# Fitting a minibinder to a Rickettsiales protein, change by change

A tryptophan, the only one in the target's sequence, offers its broad ring beside a methionine and a β-strand available for pairing. The target is an organic solvent tolerance-like N-terminal domain-containing protein from a Rickettsiales bacterium, and its partner is a 79-residue minibinder.

Target sequence: MNKIIFLLILLSSISLSQNYSDPIEITADKMEWNRDKDIAVALGNAKAIQGNRILFANKIVASIAEKKNSGEIDTLHAIGNVKFMRDAEEAYGKEAIYDLKKETIVIEGNVSLKKNGNIMVGEKLLIDFRSGISQIEGAKNKGKVKMKYNSPSKD

Starting binder: EKLRFVLVLFPSPNGAILRFAFGAFENAEESKEFLKELRKEWKKAAKKSDGESMDDFYLKFLRRMRKYLEKLDSSDDDD

Structure prediction before any mutation:
Amino acid sequence: MNKIIFLLILLSSISLSQNYSDPIEITADKMEWNRDKDIAVALGNAKAIQGNRILFANKIVASIAEKKNSGEIDTLHAIGNVKFMRDAEEAYGKEAIYDLKKETIVIEGNVSLKKNGNIMVGEKLLIDFRSGISQIEGAKNKGKVKMKYNSPSKD
Amino acid sequence: EKLRFVLVLFPSPNGAILRFAFGAFENAEESKEFLKELRKEWKKAAKKSDGESMDDFYLKFLRRMRKYLEKLDSSDDDD
């Protein structure tokens, strides 16, 4: 009997689909484009949406990677009254950097993270969307939530 | 009311952002409806996971943005 295995070749070939990240939609009251630096500046009630991720700020700067002058944008810098939302999570701070290639957001400045009725406070929050790890650091102030930690929710 | 400015960034498969579009809308509600339709069409194209369907999507999106810009130009010389 020699009809066993021809199906295994089929299975290996279907794993090669391309995955596209969602478009990033940035809206604001005013938009400025600096052609010399290839930056876009969204001013006033700025909002960036990518899938289920929403970032609010007074200003959002979309920057092109300096080493590649191919029109590639690799970061969003949110400045002033930053609010980040994903599903039931809300995070607040003074500014944030969303790294588009790494799929991370770093929020700094009087940071608070609200999730499932719990509030954690600190000075810096890192959210890694690929790993699902969130890390909050450097808290010295105590809000209603007593817990301060810098360990990820790994295990 | 106030114009609402929109910048849309389109990631490539490796995460790089090589294409983007910029536009202005008569109000926030109009921009929301357009972006809602954009999300639907983008998801269809991304499901196919091939380069030609994504190029078709980008071309259709650019045509729709041009149409909105022409509409704005023809309708709001006032304030």
């Amino acid at each position: 009997m020699n009809k066993i295995i021809f199906l295994l070749i089929l299975l290996s070939s279907i794993s090669l689909s391309q995955n596209y990240s969602d478009p990033i939609e940035i809206t604001a009251d005013k938009m400025e484009w600096n052609r010399d630096k290839d930056i876009a500046v969204a001013l006033g009630n700025a909002k960036a949406i990518q899938g289920n991720r929403i970032l609010f700020a007074n200003k959002i700067v979309a920057s092109i990677a300096e080493k590649k002058n191919s029109g590639e944008i690799d970061t969003l810098h949110a400045i002033g009254n930053v609010k980040f939302m994903r599903d039931a999570e809300e995070a607040y701070g003074k500014e944030a950097i969303y790294d588009l290639k790494k799929e991370t957001i770093v929020i700094e400045g009087n940071v608070s993270l609200k999730k499932n009725g719990n509030i954690m406070v600190g000075e810096k929050l890192l959210i890694d969307f690929r790993s699902g790890i969130s890390q909050i650091e450097g808290a010295k102030n105590k809000g209603k939530v007593k817990m301060k930690y810098n360990s990820p929710s790994k295990d | 009311e106030k114009l609402r400015f929109v910048l849309v960034l389109f990631p490539s498969p490796n995460g790089a952002i090589l294409r983007f579009a910029f536009g202005a809308f008569e109000n926030a509600e109009e921009s929301k409806e357009f972006l809602k339709e954009l999300r639907k069409e983008w998801k269809k194209a991304a499901k196919k996971s091939d380069g030609e369907s994504m190029d078709d999507f980008y071309l259709k999106f650019l045509r729709r943005m041009r149409k909105y810009l022409e509409k704005l130009d023809s309708s709001d010389d006032d304030d």

Every structure and outcome here comes from a computed prediction, not a measurement.

The binder's first strand pairs with the target, its Phe5, Leu7 and Leu9 making backbone hydrogen bonds to target Ala28, Ile26 and Ile24. On the second strand, binder Phe20 rests against that tryptophan, Trp33. Each trial changes the best binder so far, the incumbent.

## Trial 1: Asn14→Phe

Should Asn14→Phe be made, recognition of the target is predicted to deteriorate. The binder's loop asparagine has no stable partner, and the variant cannot be placed reliably. Leaving an oily ring in solvent may be costly, but the contacts offer no explanation.

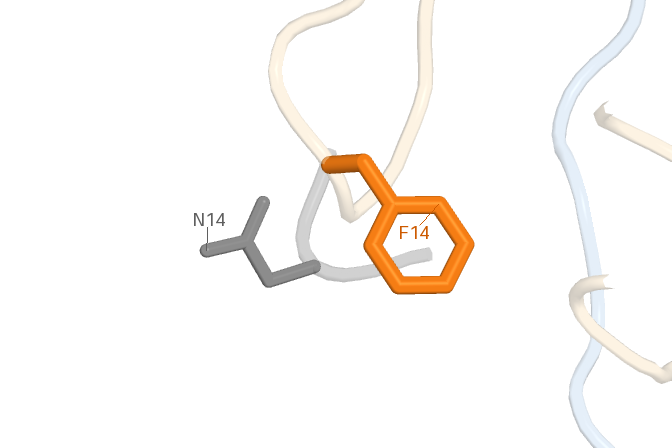
Asn14→Phe overlaid on the earlier pose, old side chain gray and new orange, with no target residue (otherwise blue) near enough to draw. Throughout, dashed lines are the polar contacts of just the one model drawn; some don't hold up in repeat predictions, and the text doesn't count them.

## Trial 2: Phe5→His and Pro11→Met

Relative to the incumbent, Phe5→His with Pro11→Met seems to disfavor the modelled complex. In the binder's first strand, Phe5 lies against target Asp29, Lys30 and Met31, and Pro11 against target Ser21 and Asp22. The variant's placement is uncertain. Either a more polar ring or a less rigid backbone could be responsible.

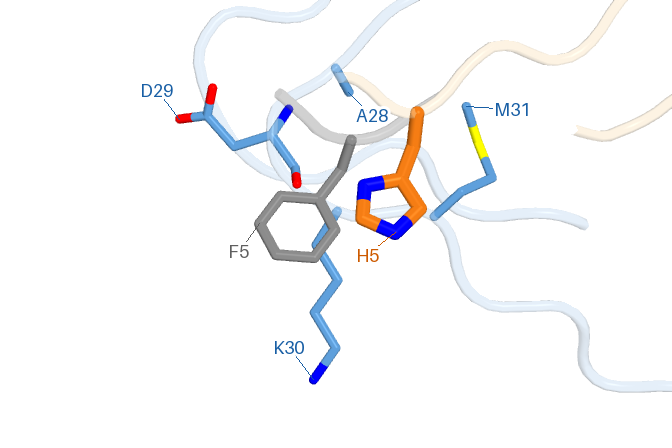
Phe5→His with target Ala28, Asp29, Lys30 and Met31.

## Trial 3: Leu3→Met and Ser12→Ala

In this model, Leu3→Met and Ser12→Ala appear to leave the design better at binding, and both are kept. Just before the binder's first strand, Leu3 grazes target Asp29; the more flexible methionine also brushes target Asn2 and Ala28. Binder position 12 has no lasting contact either way. The pose shifts, and binder Trp42 leaves target Ser21 and Asp22. None of this clearly explains the gain or singles out either change.

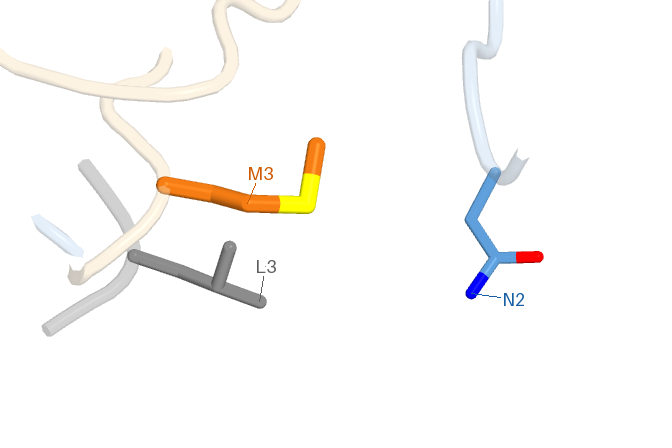
Leu3→Met with target Asn2.

## Trial 4: Asn14→Phe

It is Asn14→Phe that is evaluated again, now on the new incumbent, and the result is a looser predicted binder. The loop asparagine still lacks a regular partner, and the variant again finds no dependable pose. Having alanine nearby at binder position 12 does not rescue it.

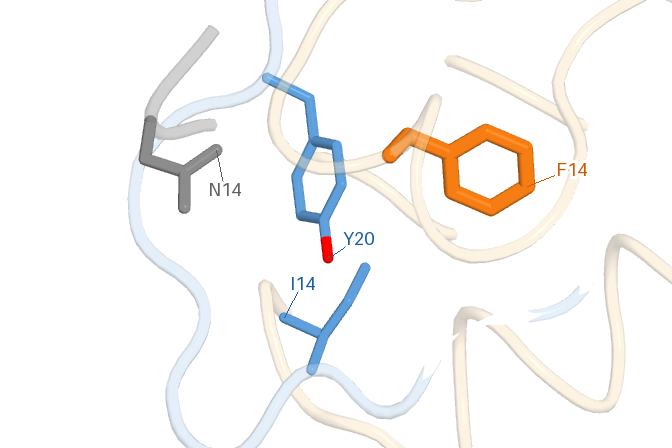
Asn14→Phe overlaid on the earlier pose, with target Ile14 and Tyr20.

## Trial 5: Leu9→Lys

With Leu9→Lys, the predicted association seems to deteriorate sharply. Besides pairing its backbone with target Ile24, binder Leu9 nestles among target Ile24, Ile26 and Ile73. The lysine variant has no reliable placement, probably because these hydrocarbon side chains offer nothing to compensate for burying a charge.

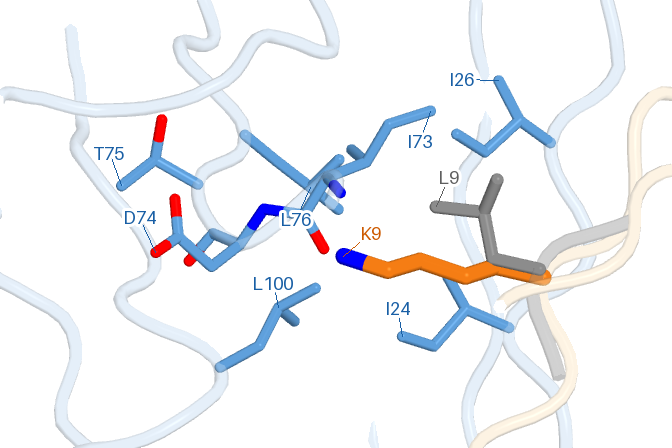
Leu9→Lys overlaid on the earlier pose, with target residues including Ile24, Ile26 and Ile73.

## Trial 6: Phe5→Tyr

Should Phe5→Tyr be made, recognition is expected to improve, so it joins the incumbent. Tyrosine preserves the backbone bond to target Ala28 and the packing against target Asp29, Lys30 and Met31, while binder Pro11 loses touch with target Asp22. A hydroxyl may suit this partly charged patch, although no new hydrogen bond appears.

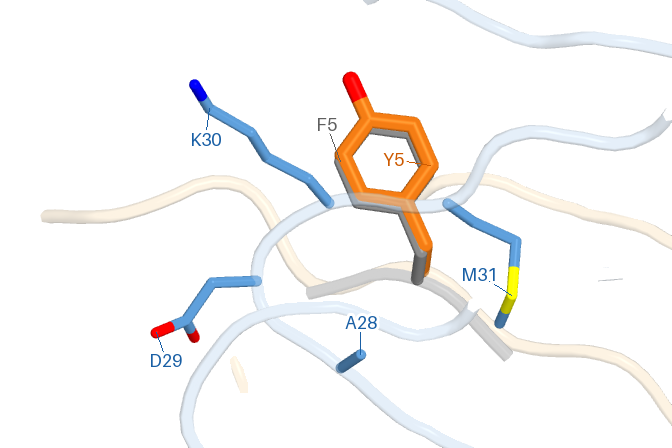
Phe5→Tyr with target Ala28, Asp29, Lys30 and Met31.

## Trial 7: Ala24→Asp

Compared with the incumbent, Ala24→Asp is predicted to disfavor complex formation strongly. This alanine, on the binder's second strand, only skims target Lys3 and Ile4, yet the variant cannot be positioned with confidence. Such light contacts explain little; aspartate, a poor strand former, may unsettle the binder's own sheet.

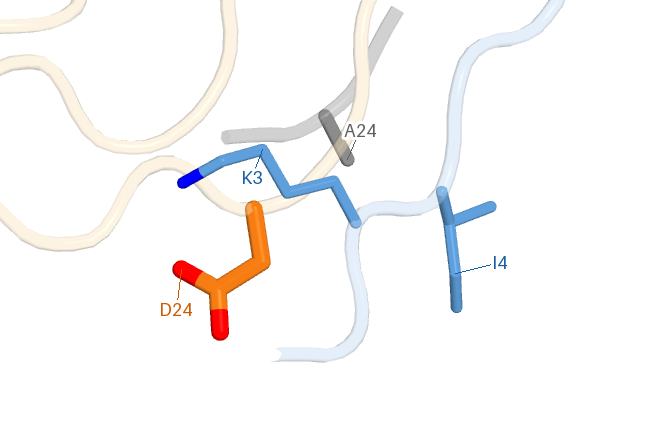
Ala24→Asp with target Lys3 and Ile4.

## Trial 8: Arg4→Tyr

As modelled, Arg4→Tyr appears to leave the design worse at binding. Binder Arg4 packs against and hydrogen-bonds to target Thr27, touches target Ala28, forms a salt bridge with target Asp29 and bonds to the backbone of target Asn45. Tyrosine holds none of these, presumably for want of arginine's charge and multiple donors. Binder Val6 also loses target Thr27, and contacts gained by binder Leu9, Ile17 and Leu18 do not compensate.

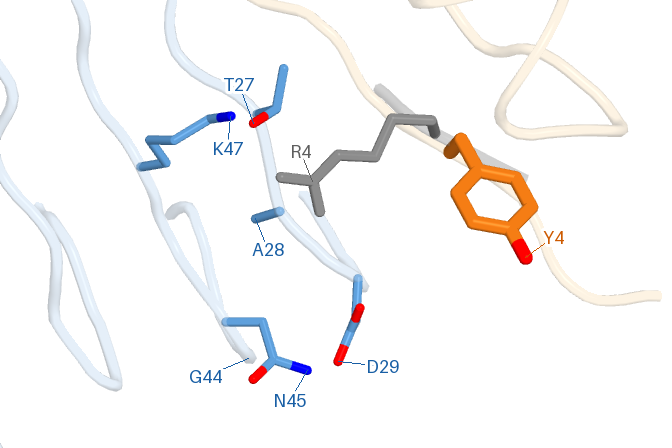
Arg4→Tyr with target residues including Thr27, Asp29 and Asn45.

## Trial 9: Leu69→Thr

The change under evaluation is Leu69→Thr, and the result is predicted to bind more tightly than the incumbent, which it replaces. In the binder's second helix, leucine leans on target Ile4, whereas the smaller, more polar threonine has no persistent contact. Binder Trp42 regains target Ser21, so the benefit may be indirect.

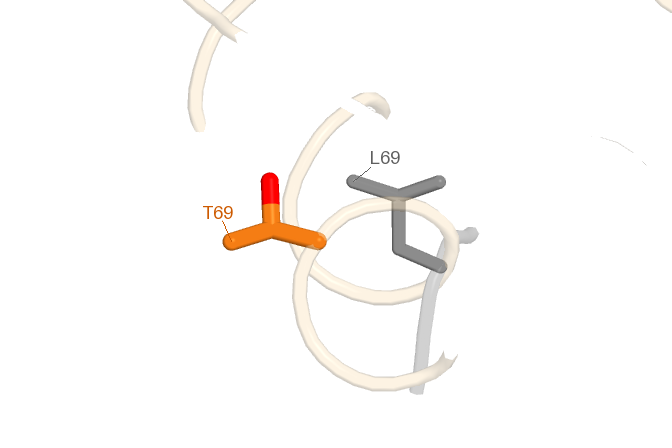
Leu69→Thr with the old binder overlaid on the new pose and no target residue near enough to draw.

## Trial 10: Asn14→Phe and Ser49→Gly

With Asn14→Phe and Ser49→Gly, the computed association seems to weaken. Binder position 14 trades a glancing contact with target Lys101 for one with target Gln18. In another binder loop, glycine drops Ser49's backbone hydrogen bond to target Ser17. Binder Ile17 and Trp42 also lose target Leu100 and Ser21, respectively. Either change could contribute.

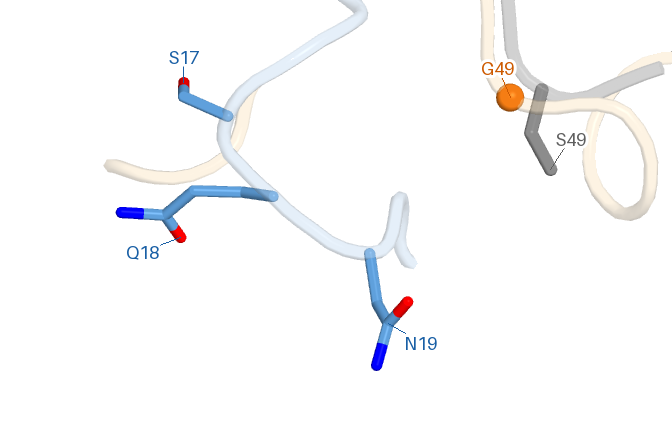
Ser49→Gly with target Ser17, Gln18 and Asn19.

## Trial 11: Asn14→Phe

Should Asn14→Phe be made alone on this incumbent, predicted recognition will deteriorate greatly. Where asparagine grazes target Lys101, the ring settles against target Tyr20. The pose shifts and binder Glu26 meets target Asn2, but the contacts with target Leu100 and Ser21 vanish again. Phenylalanine fares poorly with or without a partner, suggesting that the loop's shape favors asparagine.

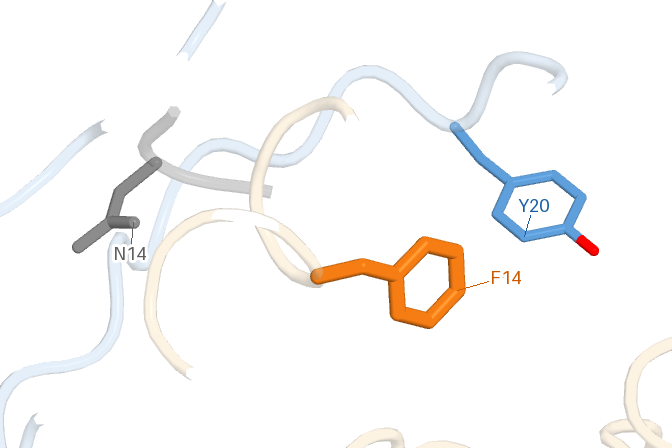
Asn14→Phe with target Tyr20, the old binder overlaid on the new pose.

## Trial 12: Leu7→Ile and Leu38→Arg

Relative to the incumbent, Leu7→Ile with Leu38→Arg seems to disfavor the predicted complex heavily. Binder Leu7 pairs with target Ile26 and presses against it and target Met31; Leu38, in the binder's first helix, hardly reaches target Glu25. No trustworthy pose emerges. Isoleucine's branching may fit badly, or arginine may disturb the helix's packing.

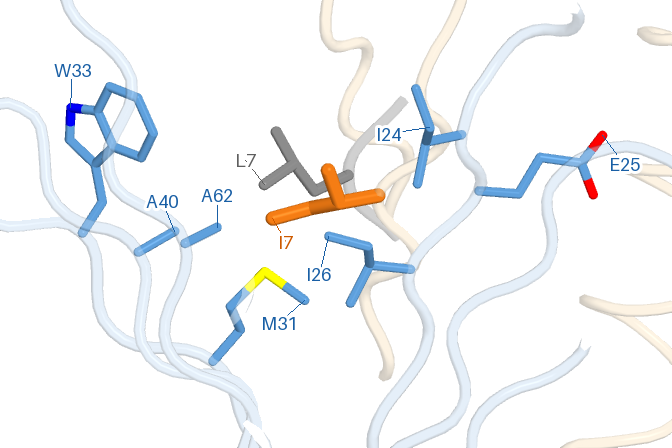
Leu7→Ile overlaid on the earlier pose, with target residues including Ile26, Met31 and Trp33.

## Trial 13: Ala16→Leu and Trp42→Tyr

In this model, Ala16→Leu and Trp42→Tyr appear to make a better binder, and both are carried forward. In the binder's loop, alanine just brushes target Asp74, while the longer leucine lies against target Glu72, and neighboring binder Ile17 exchanges target Leu100 for Ile73.

On the binder's first helix, tryptophan covers target Tyr20 through Pro23. Tyrosine keeps only Ser21 and Pro23 of that loop but adds a hydrogen bond to the Ser21 backbone. The gain could come from the new packing, the new bond or both.

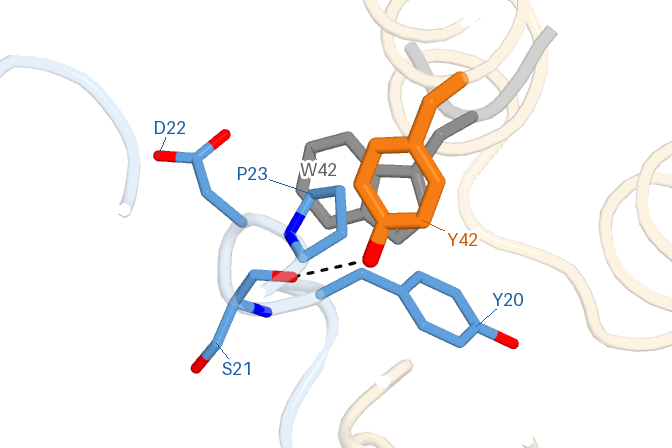
Trp42→Tyr with target Tyr20, Ser21, Asp22 and Pro23.

## Trial 14: Leu18→Pro

It is Leu18→Pro that is tested here, and predicted binding is far looser than the incumbent's. The binder's loop leucine has only a faint contact with target Gly71 to lose, but the pose shifts. Binder Arg4 loses its packing against target Thr27 and its bond to target Asn45, and binder Leu9 leaves target Ile73, though binder Tyr42 gains a bond to target Tyr20's backbone. Proline's constrained backbone plausibly reshapes the loop.

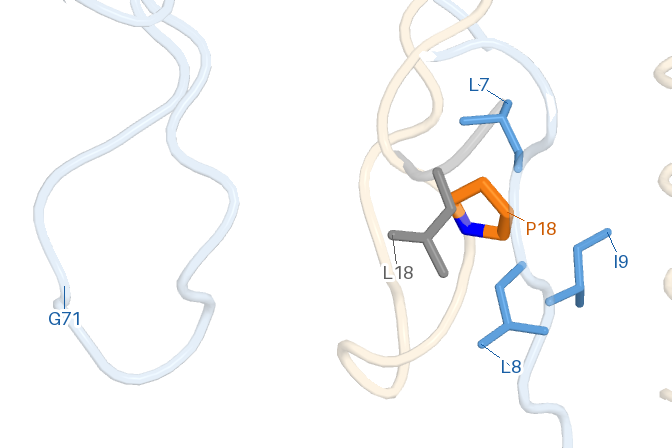
Leu18→Pro with target Leu7, Leu8, Ile9 and Gly71.

## Trial 15: Ala46→Val and Asp78→Ser

With Ala46→Val and Asp78→Ser, the modelled association seems to deteriorate. In the binder's first helix, valine turns a light touch on target Tyr20 into firm contact, but binder Tyr42 stops packing against target Ser21. Binder position 78 has no steady partner either way. Valine's bulk or poorer fit to helices may matter, as may the lost charge.

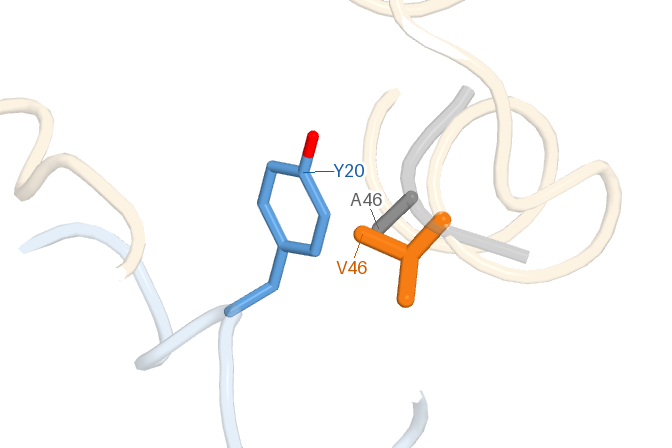
Ala46→Val with target Tyr20.

## Trial 16: Arg4→Thr and Val6→Ser

Should Arg4→Thr and Val6→Ser be made, recognition is expected to fall steeply. Both original binder residues rest against target Thr27, and the arginine also bonds to it, to target Asp29 and to the backbone of target Gly44 and Asn45. The variant's pose is unresolved. Threonine is probably too short for that network, and serine offers less packing surface than valine.

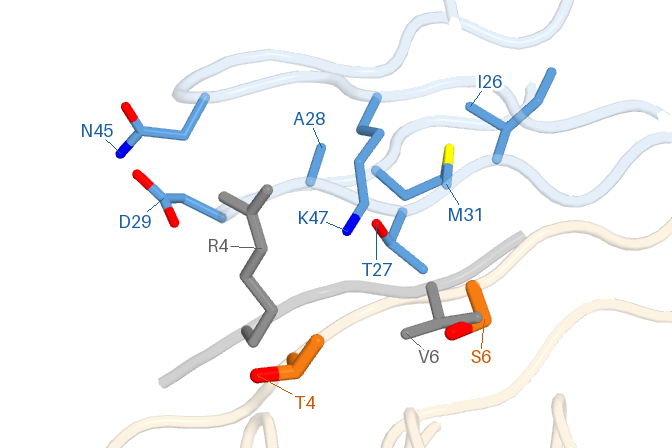
Arg4→Thr and Val6→Ser with target residues including Thr27, Asp29 and Asn45.

## Trial 17: Asp55→Leu and Asp79→Gln

Against the incumbent, Asp55→Leu with Asp79→Gln is computed to disfavor complex formation severely. Neither binder position, one in the second helix and one at the chain's end, holds a target contact before or after. The contacts leave this unexplained; losing two negative charges might affect the fold or longer-range electrostatics.

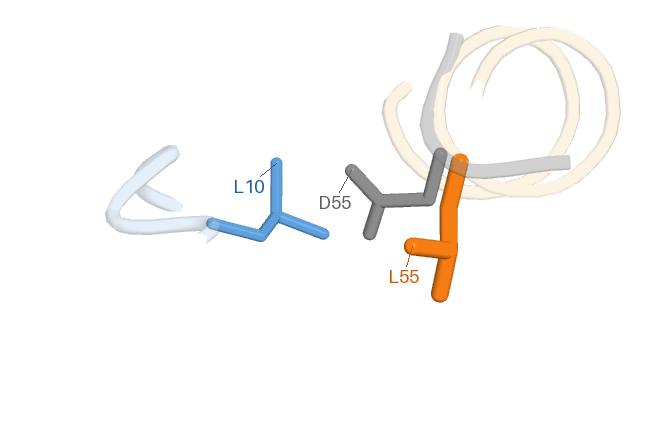
Asp55→Leu with target Leu10, the old binder overlaid on the new pose.

## The final design

The best design comes from trial 13 and carries Leu3→Met, Phe5→Tyr, Ser12→Ala, Ala16→Leu, Trp42→Tyr and Leu69→Thr. It is predicted to bind far better than the start, with a confidently modelled interface.

Final binder: EKMRYVLVLFPAPNGLILRFAFGAFENAEESKEFLKELRKEYKKAAKKSDGESMDDFYLKFLRRMRKYTEKLDSSDDDD

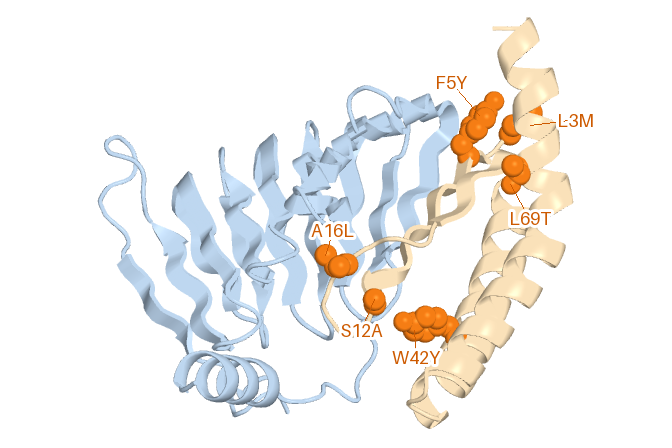
The final complex, target pale blue and binder pale orange, with side chains that differ from the start as orange spheres.

## What this target wants

The predictions favor a binder strand paired with target Ile24 through Ala28. Along it, they favor arginine at position 4 for target Thr27 and Asp29, tyrosine at 5 against target Asp29 through Met31, and leucines at 7 and 9 for the hydrophobic surface of target Ile24, Ile26, Met31, Trp33 and Ile73.

Around that strand, the favored binder combines Leu16 against target Glu72 with Tyr42 bonded to target Ser21, and has threonine at 69. Binder Phe20 and Phe22 cover target Trp33, and binder Arg39 forms a salt bridge with target Glu25, though no trial tests these three.

The predictions argue against lysine at binder position 9, aspartate at 24, phenylalanine at 14, proline at 18 and giving up Arg4. They also favor caution away from the interface, where replacing binder Asp55 and Asp79 together is costly.